Scientist: This site is a helical surface where alanines and leucines lie among charged side chains, so a binder has to cover nonpolar patches without stranding a charge. The target is a DUF4936 domain-containing protein from Caldimonas, and the binder is a nanobody, numbered sequentially along its chain.

Target: MGTAALPPADRHLNACAVTSATPGSSADPAGTGGARTLFIYYRVASSQAAAARPAVEALQDRLREALPGLQTQLLRRPEEKDGQQTWMEIYSHPQGVSPQAQDRIEAAARELQALCPGPRHVEVFVACAS

Starting nanobody: QVQLVESGGGSVQAGGSLRLSCAASGVRGRIVYFGWFRQAPGKQREFVAAITPRRGKLYYADSVKGRFTITRDNAKNTMYLQMDSLKPEDTAVYYCNALIAGRDVPLAFYWGQGTQVTVSS

Modelled complex:
Amino acid sequence: MGTAALPPADRHLNACAVTSATPGSSADPAGTGGARTLFIYYRVASSQAAAARPAVEALQDRLREALPGLQTQLLRRPEEKDGQQTWMEIYSHPQGVSPQAQDRIEAAARELQALCPGPRHVEVFVACAS
Amino acid sequence: QVQLVESGGGSVQAGGSLRLSCAASGVRGRIVYFGWFRQAPGKQREFVAAITPRRGKLYYADSVKGRFTITRDNAKNTMYLQMDSLKPEDTAVYYCNALIAGRDVPLAFYWGQGTQVTVSS
Repeated sequence: MGTAALPPADRHLNACAVTSATPGSSADPAGTGGARTLFIYYRVASSQAAAARPAVEALQDRLREALPGLQTQLLRRPEEKDGQQTWMEIYSHPQGVSPQAQDRIEAAARELQALCPGPRHVEVFVACAS
Repeated sequence: QVQLVESGGGSVQAGGSLRLSCAASGVRGRIVYFGWFRQAPGKQREFVAAITPRRGKLYYADSVKGRFTITRDNAKNTMYLQMDSLKPEDTAVYYCNALIAGRDVPLAFYWGQGTQVTVSS
């Protein structure tokens, strides 16, 4: 799982769902059992965007192959700031992105740092229960 | 051990053509991305072209569109860059790279050593 320097994305406060800690989680799958969706965003220098896009798309193609049923998107903010674009990778699955799948996604993406330097911010959301 | 070897560089007059090759050896998996970058003296390395083999999608930097063509030999793990209508501004060391996925091995980028292209006026 993540190092001490990387904030754990699945430990982020999830206002709509309580992704409970380990022992109480047997009571929580129904209460927190919304399918996990993974949001990863970061800055990309505008001068490096042309290099980064094919590498990120290839990464996502490979991940969809390796994790059957995985769905991916690659988005950006329409505006730039200080010569930087903001990109968002979205990973979803009908049964949710498991913590193990999240680990594989994050490990695979470490190879992109030469083309997409800078911190990747990872957040996990589930649908609000009604 | 994966190695990428570029070839086909050289000197040519403006308006001429060169064809670069990048041969990948030692691949124990599948190449999911093949790309070309270049670096002129005193400048940052810049993207030139790429192919994603599964989808066959091609990418080009704006500065080379219409003049450069990337292709791949499916049988040989080899990528080519056809460079036509060369300009002095294309003078650089050209590097190939690849992103390779193994069965149980994480994705990894590999880089070649580079091949010099010189375009004289």

Colleague: All structures and outcomes here come from a prediction model, and real binding may differ. Replacements are always in the binder, and the residues they touch are the target's.

Scientist: Take Tyr33→Asp, Tyr59→Pro, Leu107→Phe and Phe109→Leu. Both tyrosines rest on target Pro54, Leu107 on Leu59, and Phe109 on Glu111, Leu112 and Leu115. Tighter, looser or the same?

Colleague: Much looser, by prediction. The model cannot place this variant reliably. Removing three aromatic contacts at once probably costs too much.

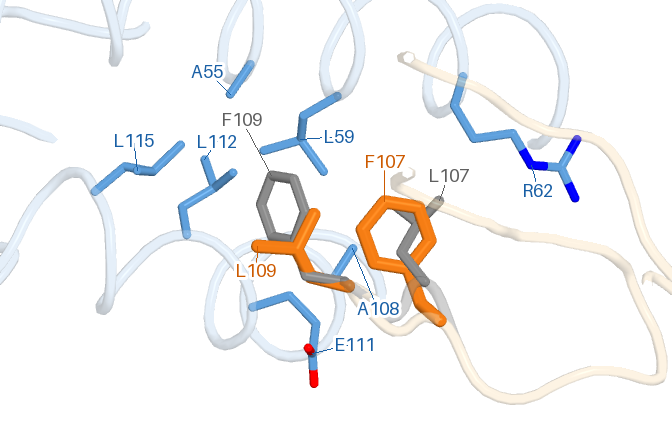
Leu107→Phe and Phe109→Leu, overlaid on the earlier pose near target Leu59, Glu111 and Leu115, with old side chains gray, new ones orange and target residues blue. In every panel, a dashed line is a polar contact in that particular model; the text counts only contacts that most of the models share.

Scientist: Ala108, in CDR3, only grazes target Glu111. What does Ala108→Lys do to affinity?

Colleague: It raises predicted affinity, and this becomes the working design. Lysine lies against Glu111, where its length and positive charge plausibly suit the acidic neighbor.

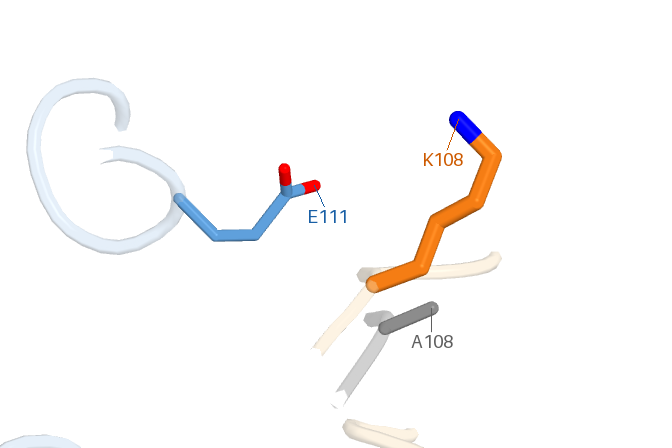
Ala108→Lys beside target Glu111.

Scientist: Pro106 has no lasting contact, while Leu107 sits on target Leu59. Do Pro106→Leu and Leu107→Ala damage the interface?

Colleague: No, predicted binding benefits, and both carry forward. Leu106 meets target Ala107 and binder Val105 reaches target Arg104, though binder Ala107 only brushes Glu111 and Phe109 leaves Leu112. Losing the proline may let the loop settle differently.

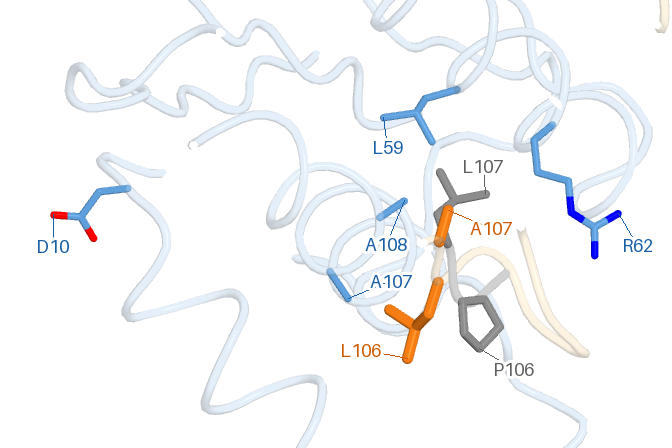
Pro106→Leu and Leu107→Ala near target Leu59, Arg62 and Ala107.

Scientist: Next come Thr52→Gln, Tyr59→Ile, Leu106→Lys and Lys108→Leu. The old residues touch target Ala58, Glu57, Ala107 and Glu111 respectively. Is this a better binder?

Colleague: No, a far poorer one in the model. The pose changes, with Ile59 on target Ala50 and Leu108 against Ala58, Leu59 and Arg62. Isoleucine cannot make tyrosine's hydrogen bond to Glu57, which may contribute.

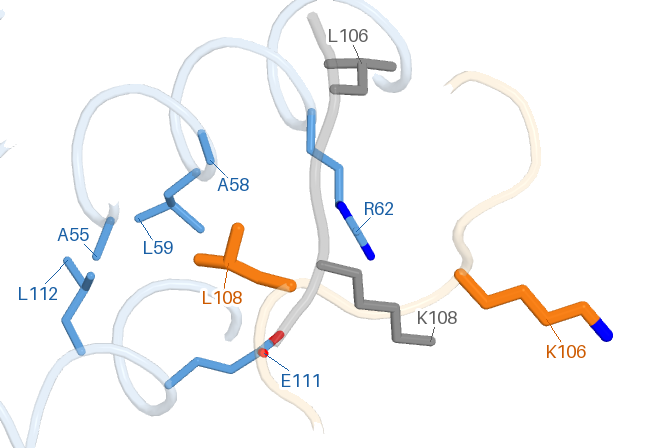
Lys108→Leu and Leu106→Lys near target Leu59, Arg62 and Glu111, with the old binder overlaid on the new pose.

Scientist: Tyr33 in CDR1 covers target Pro54 and Ala55, and Leu99 skims Glu111. With Tyr33→Phe and Leu99→Val, would binding stay the same?

Colleague: No, it is expected to fall sharply, and no reliable pose emerges. The old contacts hardly explain so much from two conservative replacements.

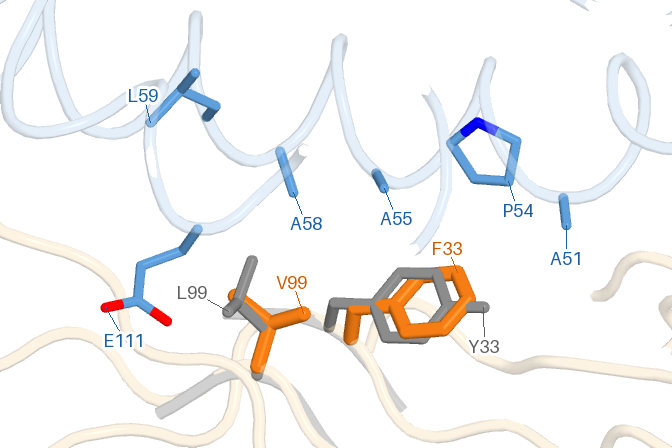
Tyr33→Phe and Leu99→Val near target Pro54, Ala55 and Glu111.

Scientist: Binder Asp104 forms a salt bridge with target Arg104, and Val105 nestles against Leu63, Arg104 and Ala108. Leu99 and Ala107 graze Glu111. Your verdict on Leu99→Ile, Asp104→Asn, Val105→Ala and Ala107→Trp?

Colleague: Predicted binding is much looser. Tryptophan spreads from target Ala58 to Glu111, but Asn104 and Ala105 hardly touch anything. Its bulk apparently cannot make up for the lost charge pair and valine packing.

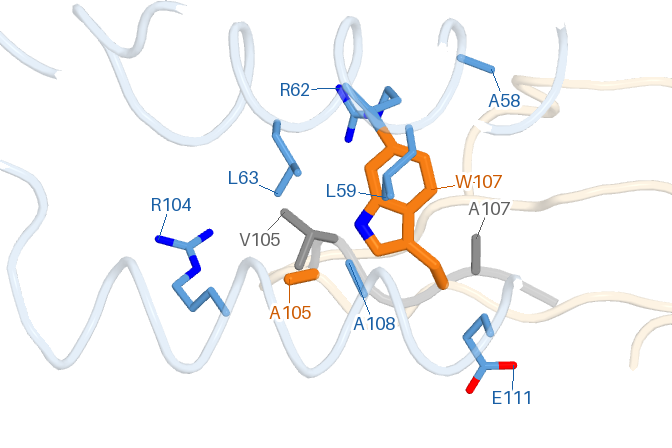
Ala107→Trp and Val105→Ala near target Arg62, Leu63, Arg104 and Glu111.

Scientist: How do Asp104→Ser, Leu106→Tyr, Lys108→Arg and Phe109→Leu affect affinity? The first two positions meet target Arg104 and Ala107, the others Glu111, with Phe109 also on Leu115.

Colleague: They lower it, the model says. Tyr106 adds target Ala108, but the salt bridge goes, and Arg108 and Leu109 merely brush Glu111. A loosened grip around Glu111 and Leu115 is one likely cause.

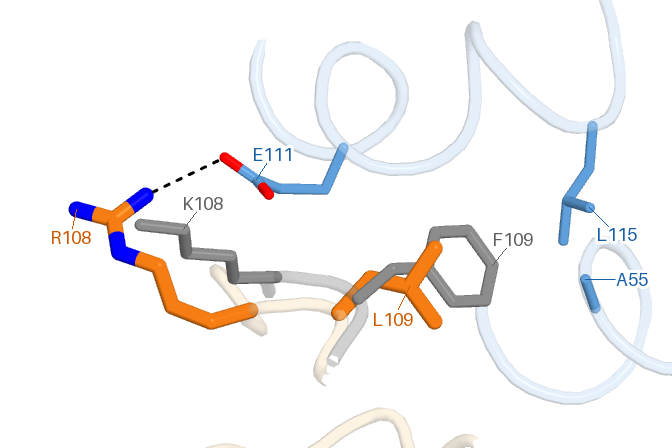
Phe109→Leu and Lys108→Arg near target Ala55, Glu111 and Leu115.

Scientist: Do Tyr33→Asn, at target Pro54 and Ala55, and Ala107→Gly, just touching Glu111, harm the interface?

Colleague: Yes, predicted binding suffers badly, with no dependable pose. Asparagine may suit that nonpolar patch poorly, and glycine may make CDR3 too flexible.

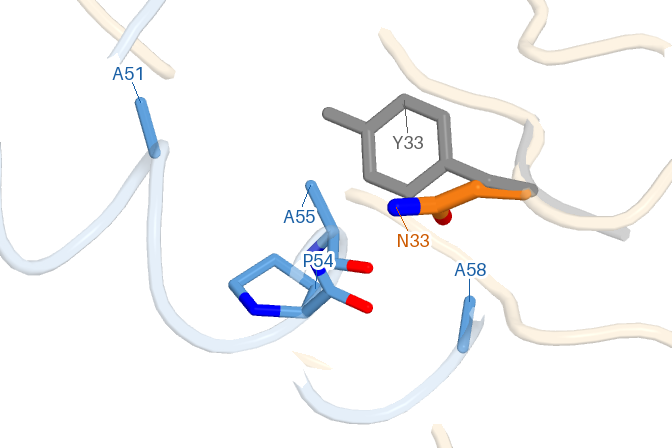
Tyr33→Asn, overlaid on the earlier pose near target Pro54 and Ala55.

Scientist: What about Tyr33→Ala alone, at that same Pro54 and Ala55 patch? A better binder?

Colleague: No, a poorer one by prediction. Alanine only grazes target Ala58, which binder Val32 now contacts. In this setting the ring seems to supply useful packing.

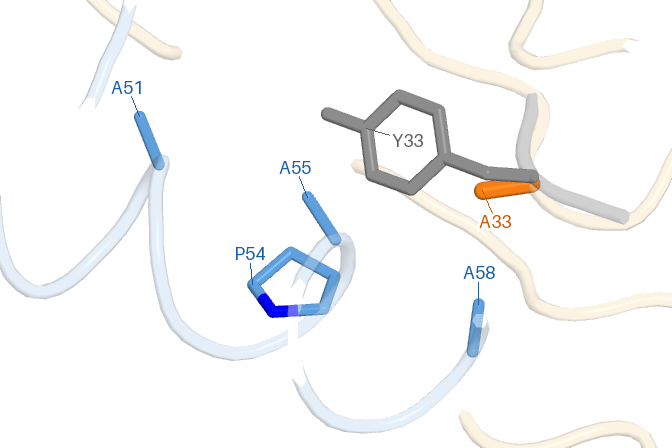
Tyr33→Ala near target Pro54, Ala55 and Ala58.

Scientist: Binder Ala50, in CDR2, rests on target Pro54. If Ala50→Val were the only difference, would binding hold?

Colleague: Yes, it is computed to stay about the same, so the working design keeps alanine. Valine still meets Pro54. Binder Phe37 gains target Leu115 while Phe47 loses Pro54, and such trades seem to cancel.

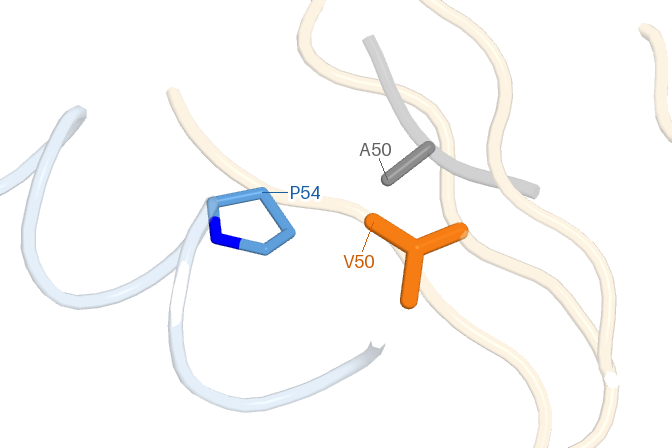
Ala50→Val beside target Pro54.

Scientist: Val105 touches target Leu63, Arg104 and Ala108, and Lys108 touches Glu111. Tighter or looser with Val105→Ile and Lys108→Ala?

Colleague: Looser, in the prediction. Isoleucine adds target Arg62 and Ala66, but alanine nearly lets go of Glu111. Since lysine helped by itself, its removal is the likelier cause.

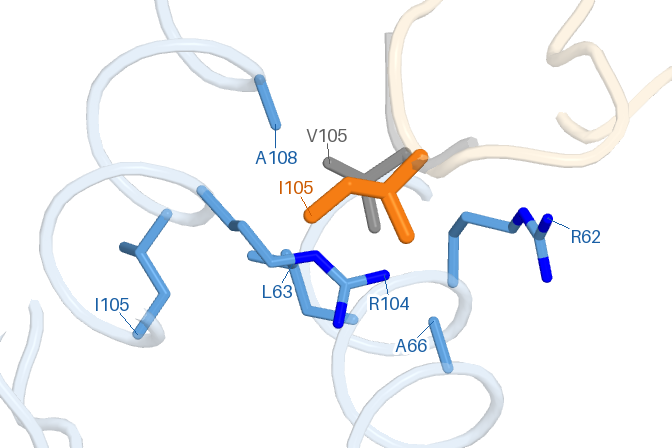
Binder Val105→Ile near target Arg62, Leu63, Ala66, Arg104 and Ala108.

Scientist: Tyr33 lies on target Pro54 and Ala55, and Arg103 has a backbone hydrogen bond with Arg62. What do Tyr33→Phe and Arg103→Asp do to affinity?

Colleague: They greatly lower modelled affinity. Phenylalanine keeps the ring contacts, but Asp103 has no stable partner and Lys108 leaves Glu111. The charge reversal may rearrange CDR3, although the missing hydroxyl could also matter.

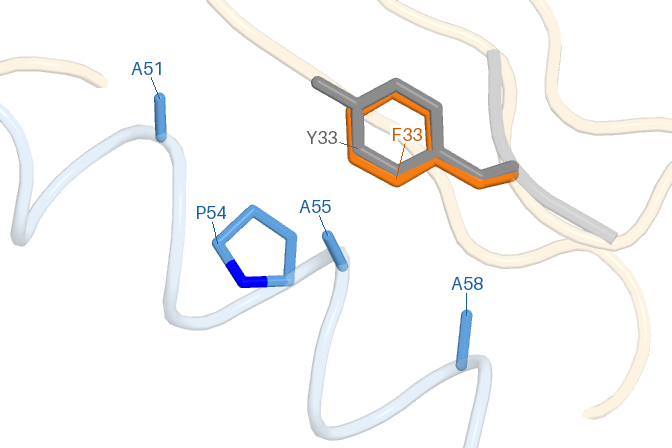
Tyr33→Phe near target Pro54 and Ala55.

Scientist: Do Tyr33→Ser and Val105→Ile damage the interface? They alter the contacts with target Pro54 and Ala55, and with Leu63, Arg104 and Ala108.

Colleague: Yes, severely, according to the model. Both new side chains make only glancing contact, and binder Asp104 loses its backbone hydrogen bond with Arg62. Two separate patches appear to weaken together.

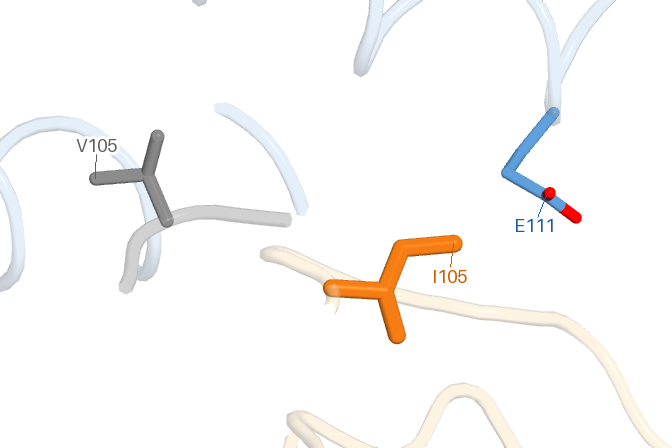
Val105→Ile with target Glu111, the old binder overlaid on the new pose.

Scientist: Take Tyr33→Ser and Val105→Ile at those same patches, plus Arg54→Ser and Lys108→Arg. Arg54 pairs with target Glu65, and Lys108 lies against Glu111. Is that a better binder?

Colleague: No, it is predicted to be far poorer. Ser54 hydrogen-bonds to Asp61 and Ile105 packs against Ala66, Arg104 and Ala108, but Ser33 and Arg108 make little contact. Keeping a positive charge at 108 does not seem to guarantee lysine's fit.

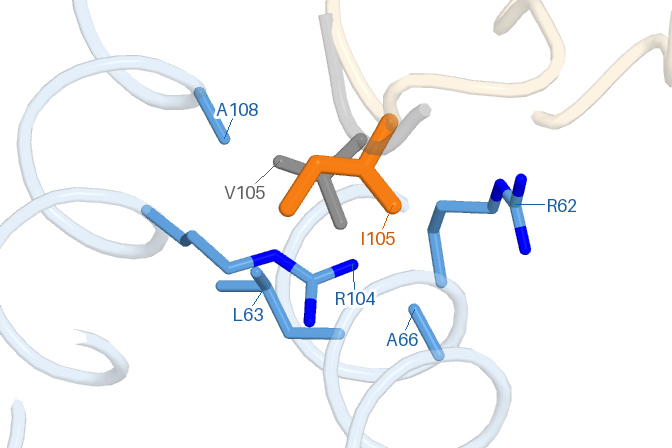
Val105→Ile near target Ala66, Arg104 and Ala108.

Scientist: Val32 skims target Ala58. Asp104 has its salt bridge with target Arg104 and its backbone bond with Arg62. Would Val32→Leu and Asp104→Val leave binding unchanged?

Colleague: No, predicted binding increases, and both enter the working design. Leu32 reaches Arg62 and binder Arg55 gains a salt bridge with Glu57, while Val104 barely meets Arg104. Leucine against arginine's nonpolar stem may help, though neither replacement is tested alone.

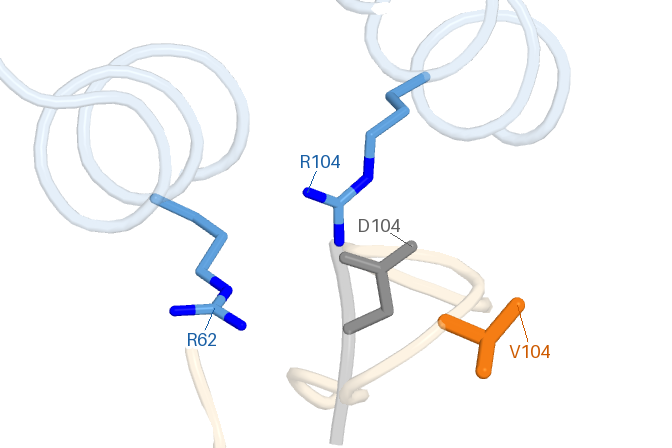
Asp104→Val near target Arg62 and Arg104.

Scientist: Pro53 makes no regular contact, and Ala101 rests on target Arg62. Your verdict on Pro53→Ile and Ala101→Val?

Colleague: Looser, as modelled. Ile53 finds no partner, Val101 only brushes Arg62, and the pose shifts, taking binder Leu99 off target Leu59. The original residues may help shape their loops.

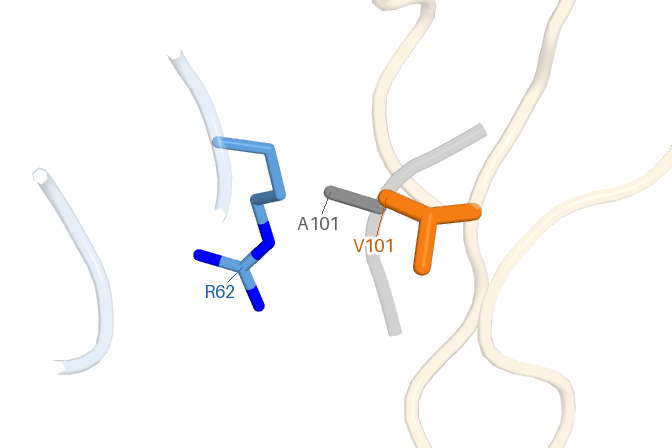
Ala101→Val beside target Arg62.

Scientist: Leu32 sits on target Arg62, and Leu106 now lies against Leu63, Ala66, Leu67 and Arg104. How does affinity respond to Leu32→Asp and Leu106→Glu?

Colleague: It is expected to drop steeply. Glu106 forms a salt bridge with Arg104 but gives up the leucine's packing, and Asp32 hardly touches Arg62. Charge complementarity seems a poor substitute for nonpolar contact here.

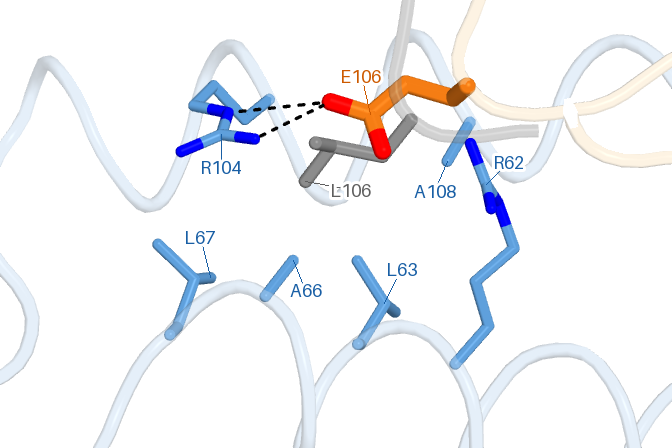
Leu106→Glu near target Leu63, Ala66, Leu67 and Arg104.

Scientist: Consider Tyr33→Ala, Arg54→Ala, Gly102→Ile and Val104→Asp. Tyr33 covers target Pro54 and Ala55, Arg54 now only grazes Asp61 and Glu65, Gly102 has a backbone bond with Arg62, and Val104 skims Arg104. Does the interface suffer?

Colleague: No, predicted binding benefits, and all four carry forward. Asp104 recovers its salt bridge and backbone bond, and binder Phe47 and Ala50 return to Pro54. Both new alanines touch lightly, and Ile102 has no steady partner. The restored aspartate may outweigh the lost ring, but no replacement can be credited alone.

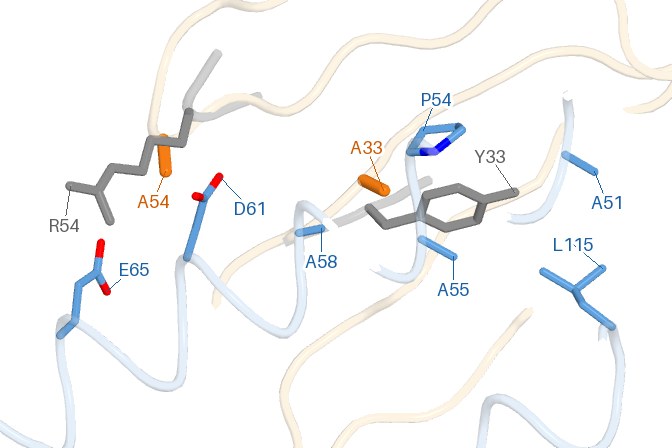
Tyr33→Ala and Arg54→Ala near target Pro54, Ala58, Asp61 and Glu65.

Scientist: Which design is best overall?

Colleague: That last variant, predicted to bind far better than the start, with a confidently modelled interface.

Final nanobody: QVQLVESGGGSVQAGGSLRLSCAASGVRGRILAFGWFRQAPGKQREFVAAITPARGKLYYADSVKGRFTITRDNAKNTMYLQMDSLKPEDTAVYYCNALIAIRDVLAKFYWGQGTQVTVSS

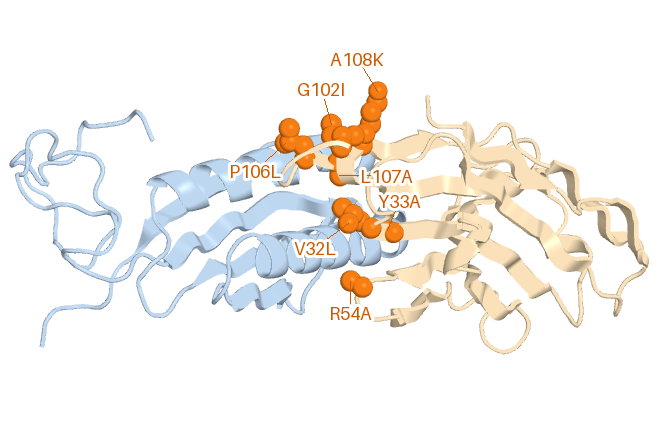
The final complex, with the target pale blue, the binder pale orange and side chains that differ from the start as orange spheres.

Scientist: So what does this target want from a binder?

Colleague: The predictions favor nonpolar packing bordered by matched charges. Binder Phe47, Thr52, Tyr59 and a small residue at 50 surround target Pro54, while Arg30, Arg55 and Lys57 meet the acidic Glu65, Asp61 and Glu57. Several of these are never varied, so their case rests on contacts alone. Leu32 lies on Arg62 and Leu99 on Leu59.

In CDR3, they favor nonpolar Val105 and Leu106 against the helices, a small alanine at 107, and aromatic Phe109 over target Glu111 and Leu115. Lys108 beside Glu111 is the one gain shown in isolation. Binder Asp104 pairs with target Arg104, although an improved variant does without it.

They disfavor charges in place of the leucines at 32 and 106, and stripping several aromatic contacts at once. Position 33 depends on context: polar replacements appear only in much weaker predicted binders, and alanine hurts alone yet belongs to the best design.